The target is a DUF4242 domain-containing protein from an unclassified Mesorhizobium.

Target sequence: MQKYIIERAIPKVGTFEREQLREASRVSNTVLAELGPEIQWVESFVAEDKTFCVYLAKDEEIIQRHAKMSGFPATKITQVKRLFDPTTAHAGA

Starting minibinder: SQLEKIIEANLGGMRVFREYADELAASGEASEEEVEALREWIDEWARNFFAWLPEAIEEERRRRLQ

Backbone model:
């Protein structure tokens, strides 16, 4: 499984409240249930007019299938190659 | 069926977001341009979904015939 960051340009998404986010989540989860275990939604970060969504997926193709089935346009899909954080500075890595 | 759930989820979602766009317009918290941009995003969502739907219906019909 590879990690991907999906950017979506969604006007005024930063103003969305619990109801709007719940509805978007419900649509996504319904599609994910159809696609099975080769795609997993991890979390999404909401900025003013953009989201950054973190997915684990077999490849980019299944992410595109999710986008078609949910109708949510995917603005940019970026594969995560590596992760590092403050602990990466420690020896033995 | 799962296809029926996906259809209901998309149609319901589009309705909820259209109502939200109307709420933003009525509140005055967003400019006319920002509300129009949100409405266009919802319309793009609808176009994407309805472009996919015929393929999904045909695939479901084919599965049932096997």
């Amino acid at each position: 499984m590879q990690k991907y960051i999906i950017e979506r340009a969604i006007p005024k998404v930063g103003t969305f409240e619990r109801e709007q986010l719940r509805e978007a989540s419900r649509v996504s989860n319904t599609v994910l249930a159809e696609l099975g275990p080769e795609i997993q939604w991890v979390e999404s970060f909401v900025a003013e007019d953009k989201t950054f969504c973190v997915y684990l997926a077999k490849d980019e193709e299944i992410i595109q299938r999710h986008a078609k089935m949910s109708g949510f346009p995917a603005t940019k899909i970026t594969q995560v190659k590596r992760l590092f954080d403050p602990t990466t500075a420690h020896a033995g890595a | 069926s799962q296809l029926e759930k996906i259809i209901e989820a998309n149609l319901g979602g589009m309705r909820v977001f259209r109502e939200y766009a109307d709420e933003l317009a009525a509140s005055g918290e967003a400019s006319e341009e920002e509300v129009e941009a949100l409405r266009e995003w919802i319309d793009e969502w609808a176009r994407n979904f309805f472009a996919w739907l015929p393929e999904a219906i045909e695939e479901e019909r084919r599965r049932r015939l096997q």

All structures and binding outcomes here are computed predictions, not measurements.

## Variant 1

Q: Are the binder edits F17H and W45Y bad news for predicted binding?

A: No, it's neutral news. On helix 1, histidine keeps only target F16 from the patch that F17 covers. On helix 2, tyrosine loses tryptophan's packing against target V27 and F72 but still hydrogen-bonds to the target's S70 backbone. The starting sequence remains the working design.

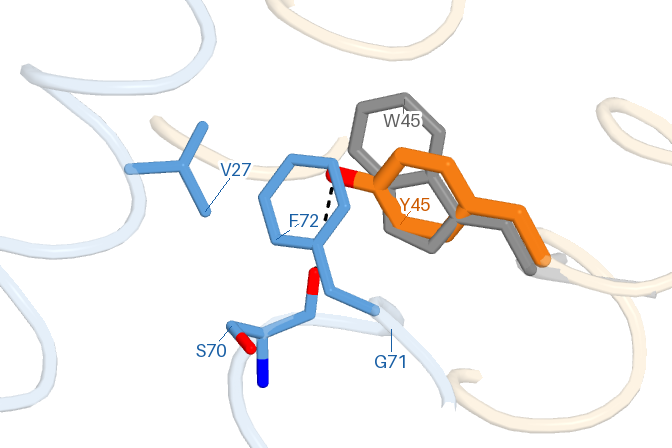
W45Y beside target V27, S70, G71 and F72, with the old side chain gray, the new one orange and target residues blue. Dashes in these pictures mark polar contacts in a single prediction; the text follows the consensus of the predictions, so the two can differ.

## Variant 2

Q: What is the predicted verdict on K5R?

A: Neutral. Either side chain on helix 1 only grazes target T30, so exchanging positive residues here probably matters little. K5 stays.

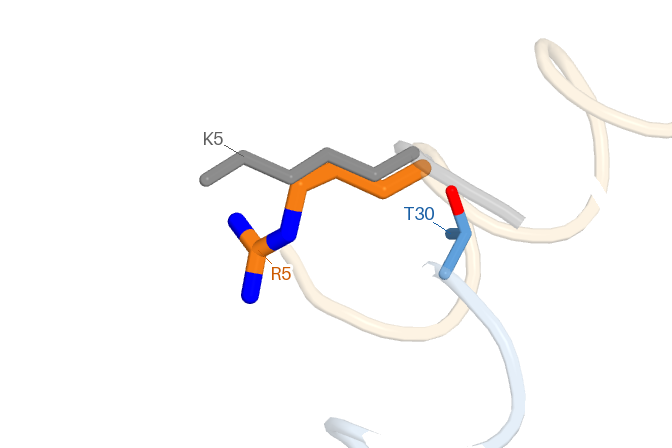
K5R near target T30.

## Variant 3

Q: With F17H alone, is modelled binding tightened or loosened?

A: Seemingly neither. Histidine gives up target E23 and A24, but still lies against target F16 and Q20 and hydrogen-bonds to the latter's backbone. A smaller, polar ring apparently suffices, though the edit is not kept.

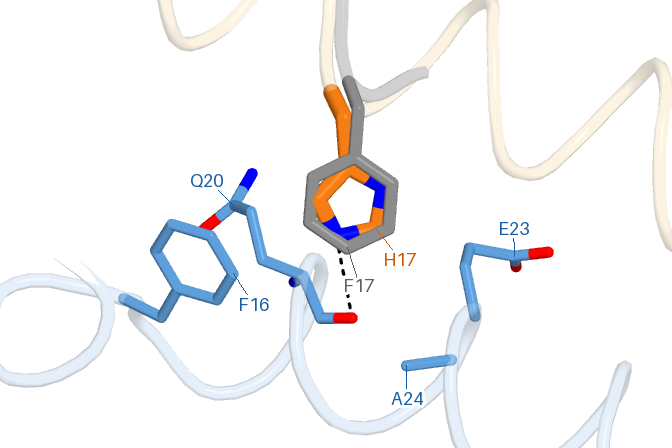
F17H with target F16, Q20, E23 and A24.

## Variant 4

Q: How is V16L expected to affect complex formation?

A: It is predicted to leave it about the same. Valine on helix 1 touches target E23, and the longer leucine also reaches target E19 and Q20. Extra grease may earn little on this polar surface, and V16 stays.

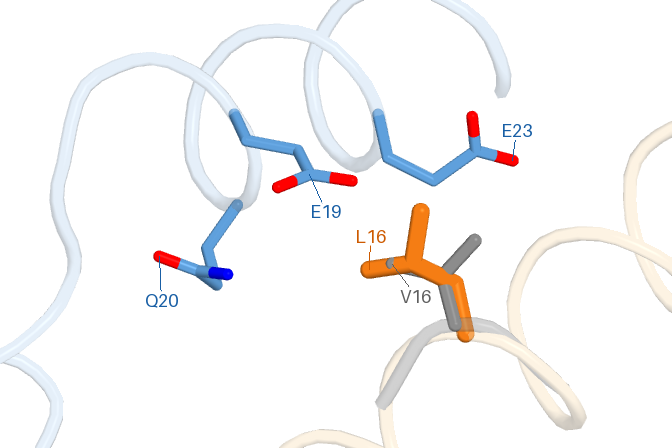
V16L against target E19, Q20 and E23.

## Variant 5

Q: Are I6Y and E34M bad news for binding?

A: Yes, predicted binding suffers badly. On helix 1, tyrosine trades isoleucine's packing on target T30 and E34 for target V31 and M69. On helix 2, uncharged methionine touches target P11 and K12 but forfeits the salt bridge to K12. Either the added bulk or the lost charge could be responsible, and both edits are dropped.

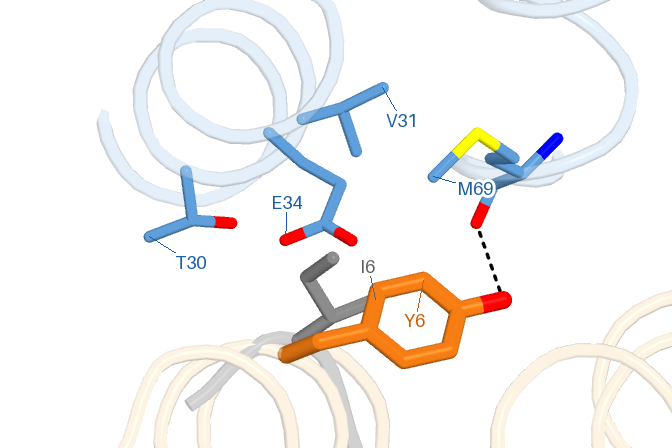
I6Y among target T30, V31, E34 and M69.

## Variant 6

Q: What is the verdict on E34D with A37L?

A: Neutral, by prediction. The shorter aspartate preserves the salt bridge to target K12, and leucine, nearby on helix 2, rests on target P11 as alanine does. Charge may matter more than length at binder position 34. Neither edit is kept.

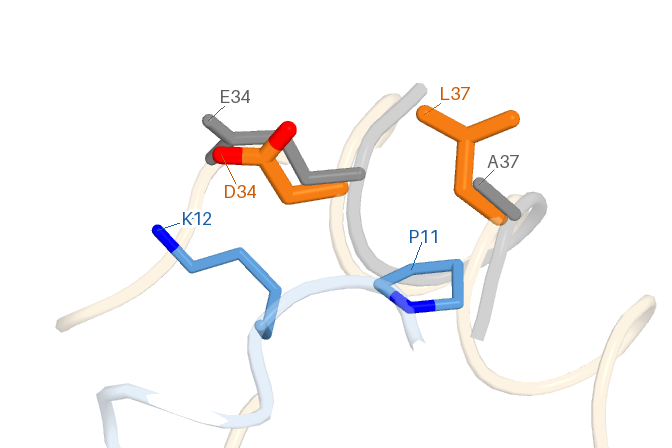
E34D and A37L beside target P11 and K12.

## Variant 7

Q: With N10D and F17D, is predicted binding tightened or loosened?

A: Greatly loosened, by the look of it, and the pose is too uncertain to assign new contacts. On helix 1, N10 hydrogen-bonds to the target's M69 backbone, which aspartate, lacking a donor, could not do. F17D replaces a ring with negative charge near target E23, inviting repulsion. Both explanations are tentative, and the pair is discarded.

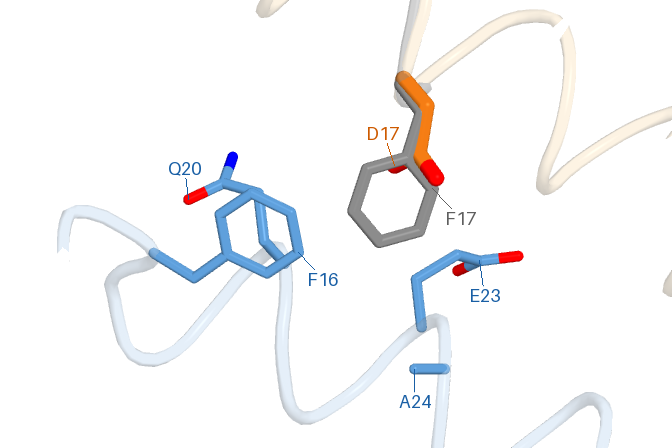
F17D laid onto the earlier pose, with target F16, Q20, E23 and A24.

## Variant 8

Q: What do you predict for complex formation with E19R and R61A?

A: It is predicted to be favoured. Binder E19 on helix 1 has no lasting target contact, whereas arginine forms a salt bridge with the target's own E19. Position 61 on helix 2 makes no stable contact before or after. The new charge pairing is the likelier cause, though neither edit is tested alone. Both enter the working design.

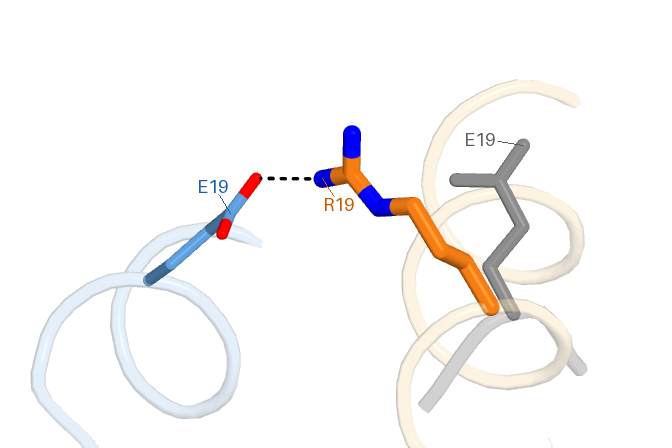
Binder edit E19R facing target E19.

## Variant 9

Q: Is V16A bad news for binding?

A: Yes, predicted binding suffers. In the working design, valine touches target E19 and E23, while alanine reaches only E23. Since leucine was tolerated earlier, this position seems to need some bulk without rewarding more. V16 stays.

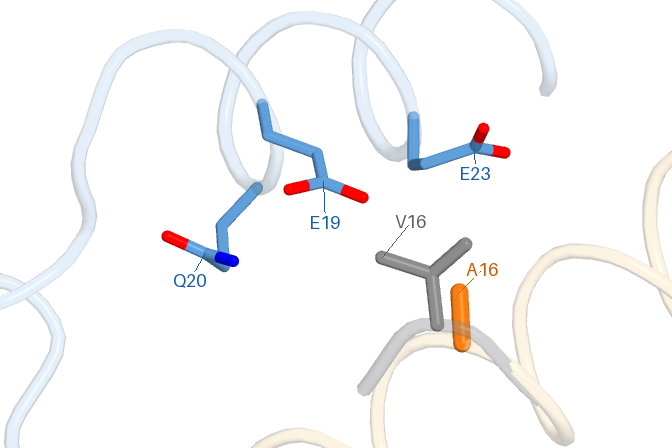
V16A near target E19, Q20 and E23.

## Variant 10

Q: What is the predicted verdict on A9G with F17Y?

A: Detrimental. Glycine removes the methyl group that sits against target V27 and T30, and may also destabilize helix 1. Tyrosine retains packing on target F16 and Q20 and adds hydrogen bonds to the target backbone at Q20 and A24. Glycine is thus a plausible but unproven culprit. Both edits are dropped.

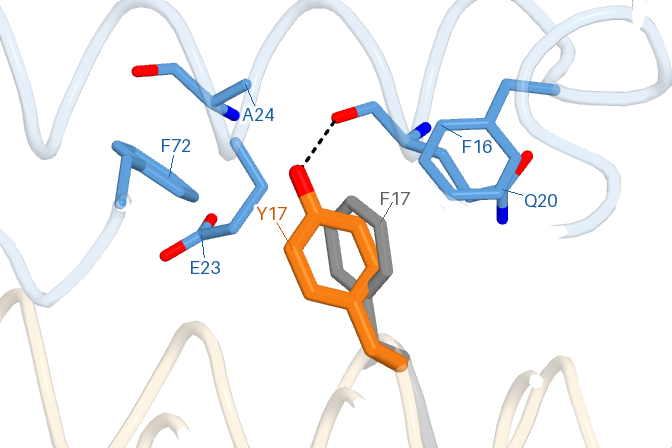
F17Y with target F16, Q20, E23, A24 and F72.

## Variant 11

Q: With E44W and N48L, is modelled binding tightened or loosened?

A: Loosened, it appears. On helix 2, tryptophan rests on target P73 just as glutamate does. Leucine also moves against P73, but cannot replace asparagine's hydrogen bond to the target's G71 backbone. That exposed backbone may prefer a polar partner. Neither edit is kept.

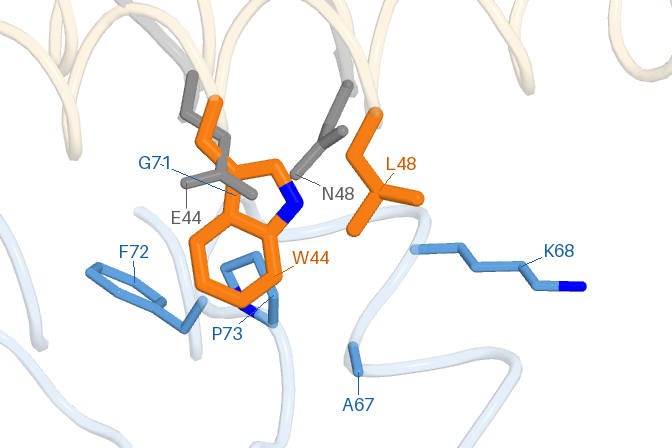
N48L and E44W near target G71, F72 and P73.

## Variant 12

Q: How are L38K and N48H expected to affect complex formation?

A: It is predicted to be strongly disfavoured. On helix 2, lysine abandons leucine's hydrophobic contact with target F16 and hydrogen-bonds to target T15. Histidine still touches target G71, but its hydrogen bond shifts to the target's A67 backbone. These new bonds seem poor substitutes, although the blame cannot be divided. The working design stands.

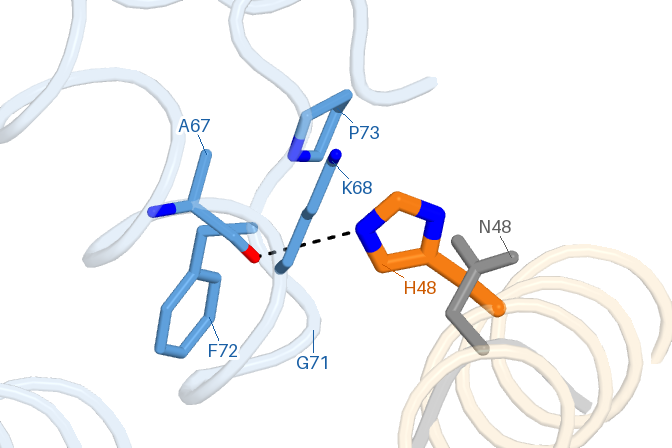
N48H with target A67, K68 and G71.

## Variant 13

Q: Are A37F and W41M bad news for binding?

A: Yes, predicted binding declines. On helix 2, phenylalanine touches target P11 as alanine does. Methionine keeps tryptophan's contacts with target I10, F72 and P73 but exchanges P11 for target A9. Binder E34 also loses its salt bridge to target K12. A broad ring may fill this hydrophobic patch better, or F37 may crowd it. Both edits are dropped.

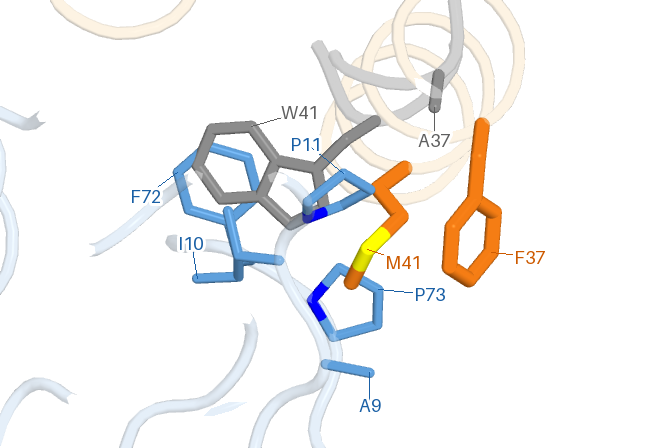
W41M and A37F against target A9, I10, P11, F72 and P73.

## Variant 14

Q: What is the verdict on Y20Q with E44Y?

A: Neutral, by prediction. On helix 1, glutamine gives up tyrosine's hydrogen bonds to target T15, instead touching target E19 and hydrogen-bonding to target Q20. Tyrosine at position 44 keeps the contact with target P73. The T15 bonds therefore look replaceable, but neither edit is carried forward.

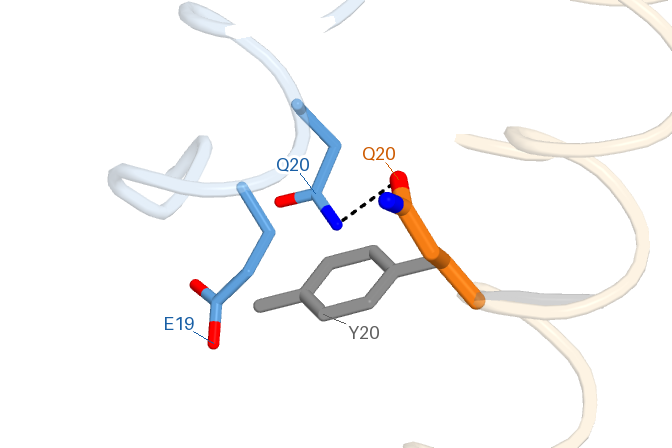
Y20Q near target E19 and Q20, with the old binder laid onto the new pose.

## Variant 15

Q: With Y20H, is predicted binding tightened or loosened?

A: Tightened, by the look of it. Like tyrosine, histidine hydrogen-bonds to target T15's side chain and backbone and lies against target F16 and Q20, so its own contacts don't explain the gain. The smaller ring may let helix 1 settle better, as binder N10, V16 and F17 all add packing. Y20H joins the working design.

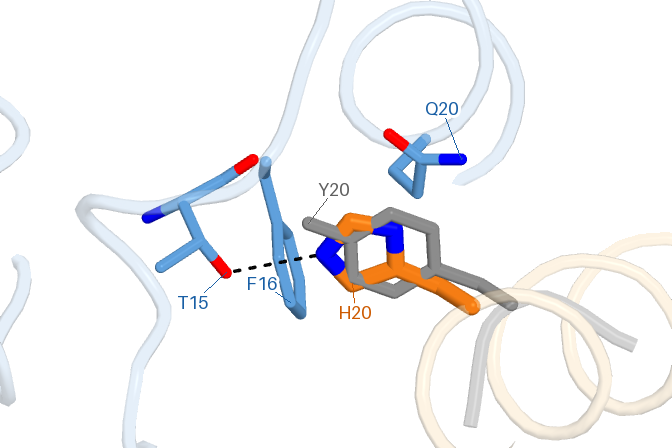
Y20H with target T15, F16 and Q20.

## Variant 16

Q: What do you predict for complex formation with Q2S and F17Q?

A: It is predicted to be disfavoured. At the start of helix 1, serine hydrogen-bonds to target E34 but loses glutamine's bond to the target's T30 backbone. Glutamine at position 17 keeps target F16 and Q20 but loses A24, and binder I6 slips off target T30 and V31. Either edit could disturb the helix's fit, and neither is kept.

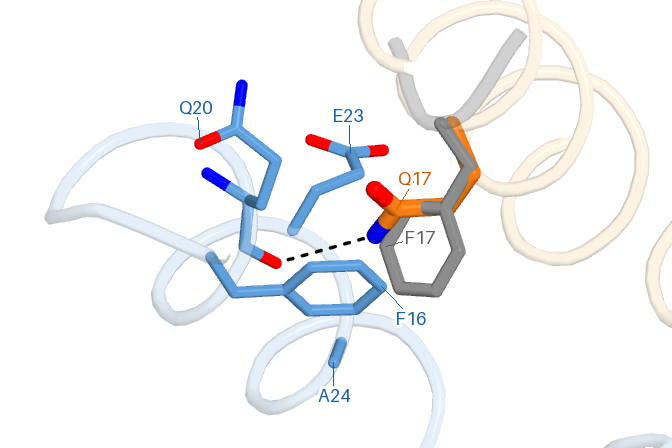
F17Q with target F16, Q20, E23 and A24.

## What this target wants

The best design is variant 15, which carries E19R, Y20H and R61A and is predicted to bind far better than the start.

Final sequence: SQLEKIIEANLGGMRVFRRHADELAASGEASEEEVEALREWIDEWARNFFAWLPEAIEEEARRRLQ

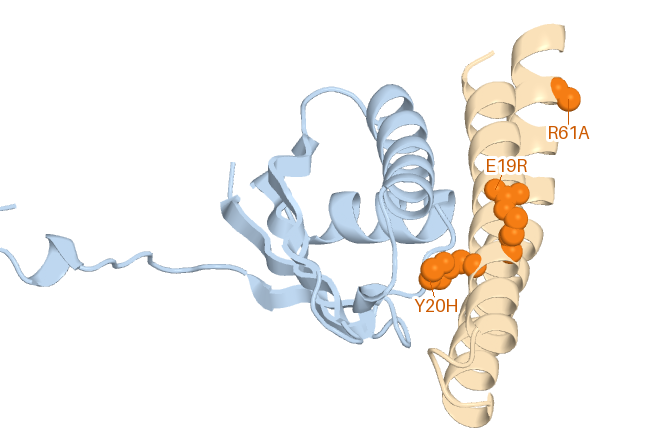
The final complex, with the target pale blue, the binder pale orange and changed side chains as orange spheres.

On binder helix 1, the predictions favor a positive residue at position 19 opposite target E19, histidine at 20 against target T15, and at least valine's bulk at 16. Position 17 suits phenylalanine or histidine beside target F16, while I6 and A9 provide compact packing along the target helix from R26 to E34.

On helix 2, they favor keeping an acid at 34 for target K12, hydrophobic L38 on target F16, and broad W41 over target I10, P11, F72 and P73. W45 and N48 supply hydrogen bonds to the target backbone at S70 and G71.

The changes to avoid are shrinking V16 and, less certainly because they come in pairs, putting acids at 10 and 17, tyrosine at 6, glycine at 9 or lysine at 38, removing the charge at 34, and replacing W41 or N48.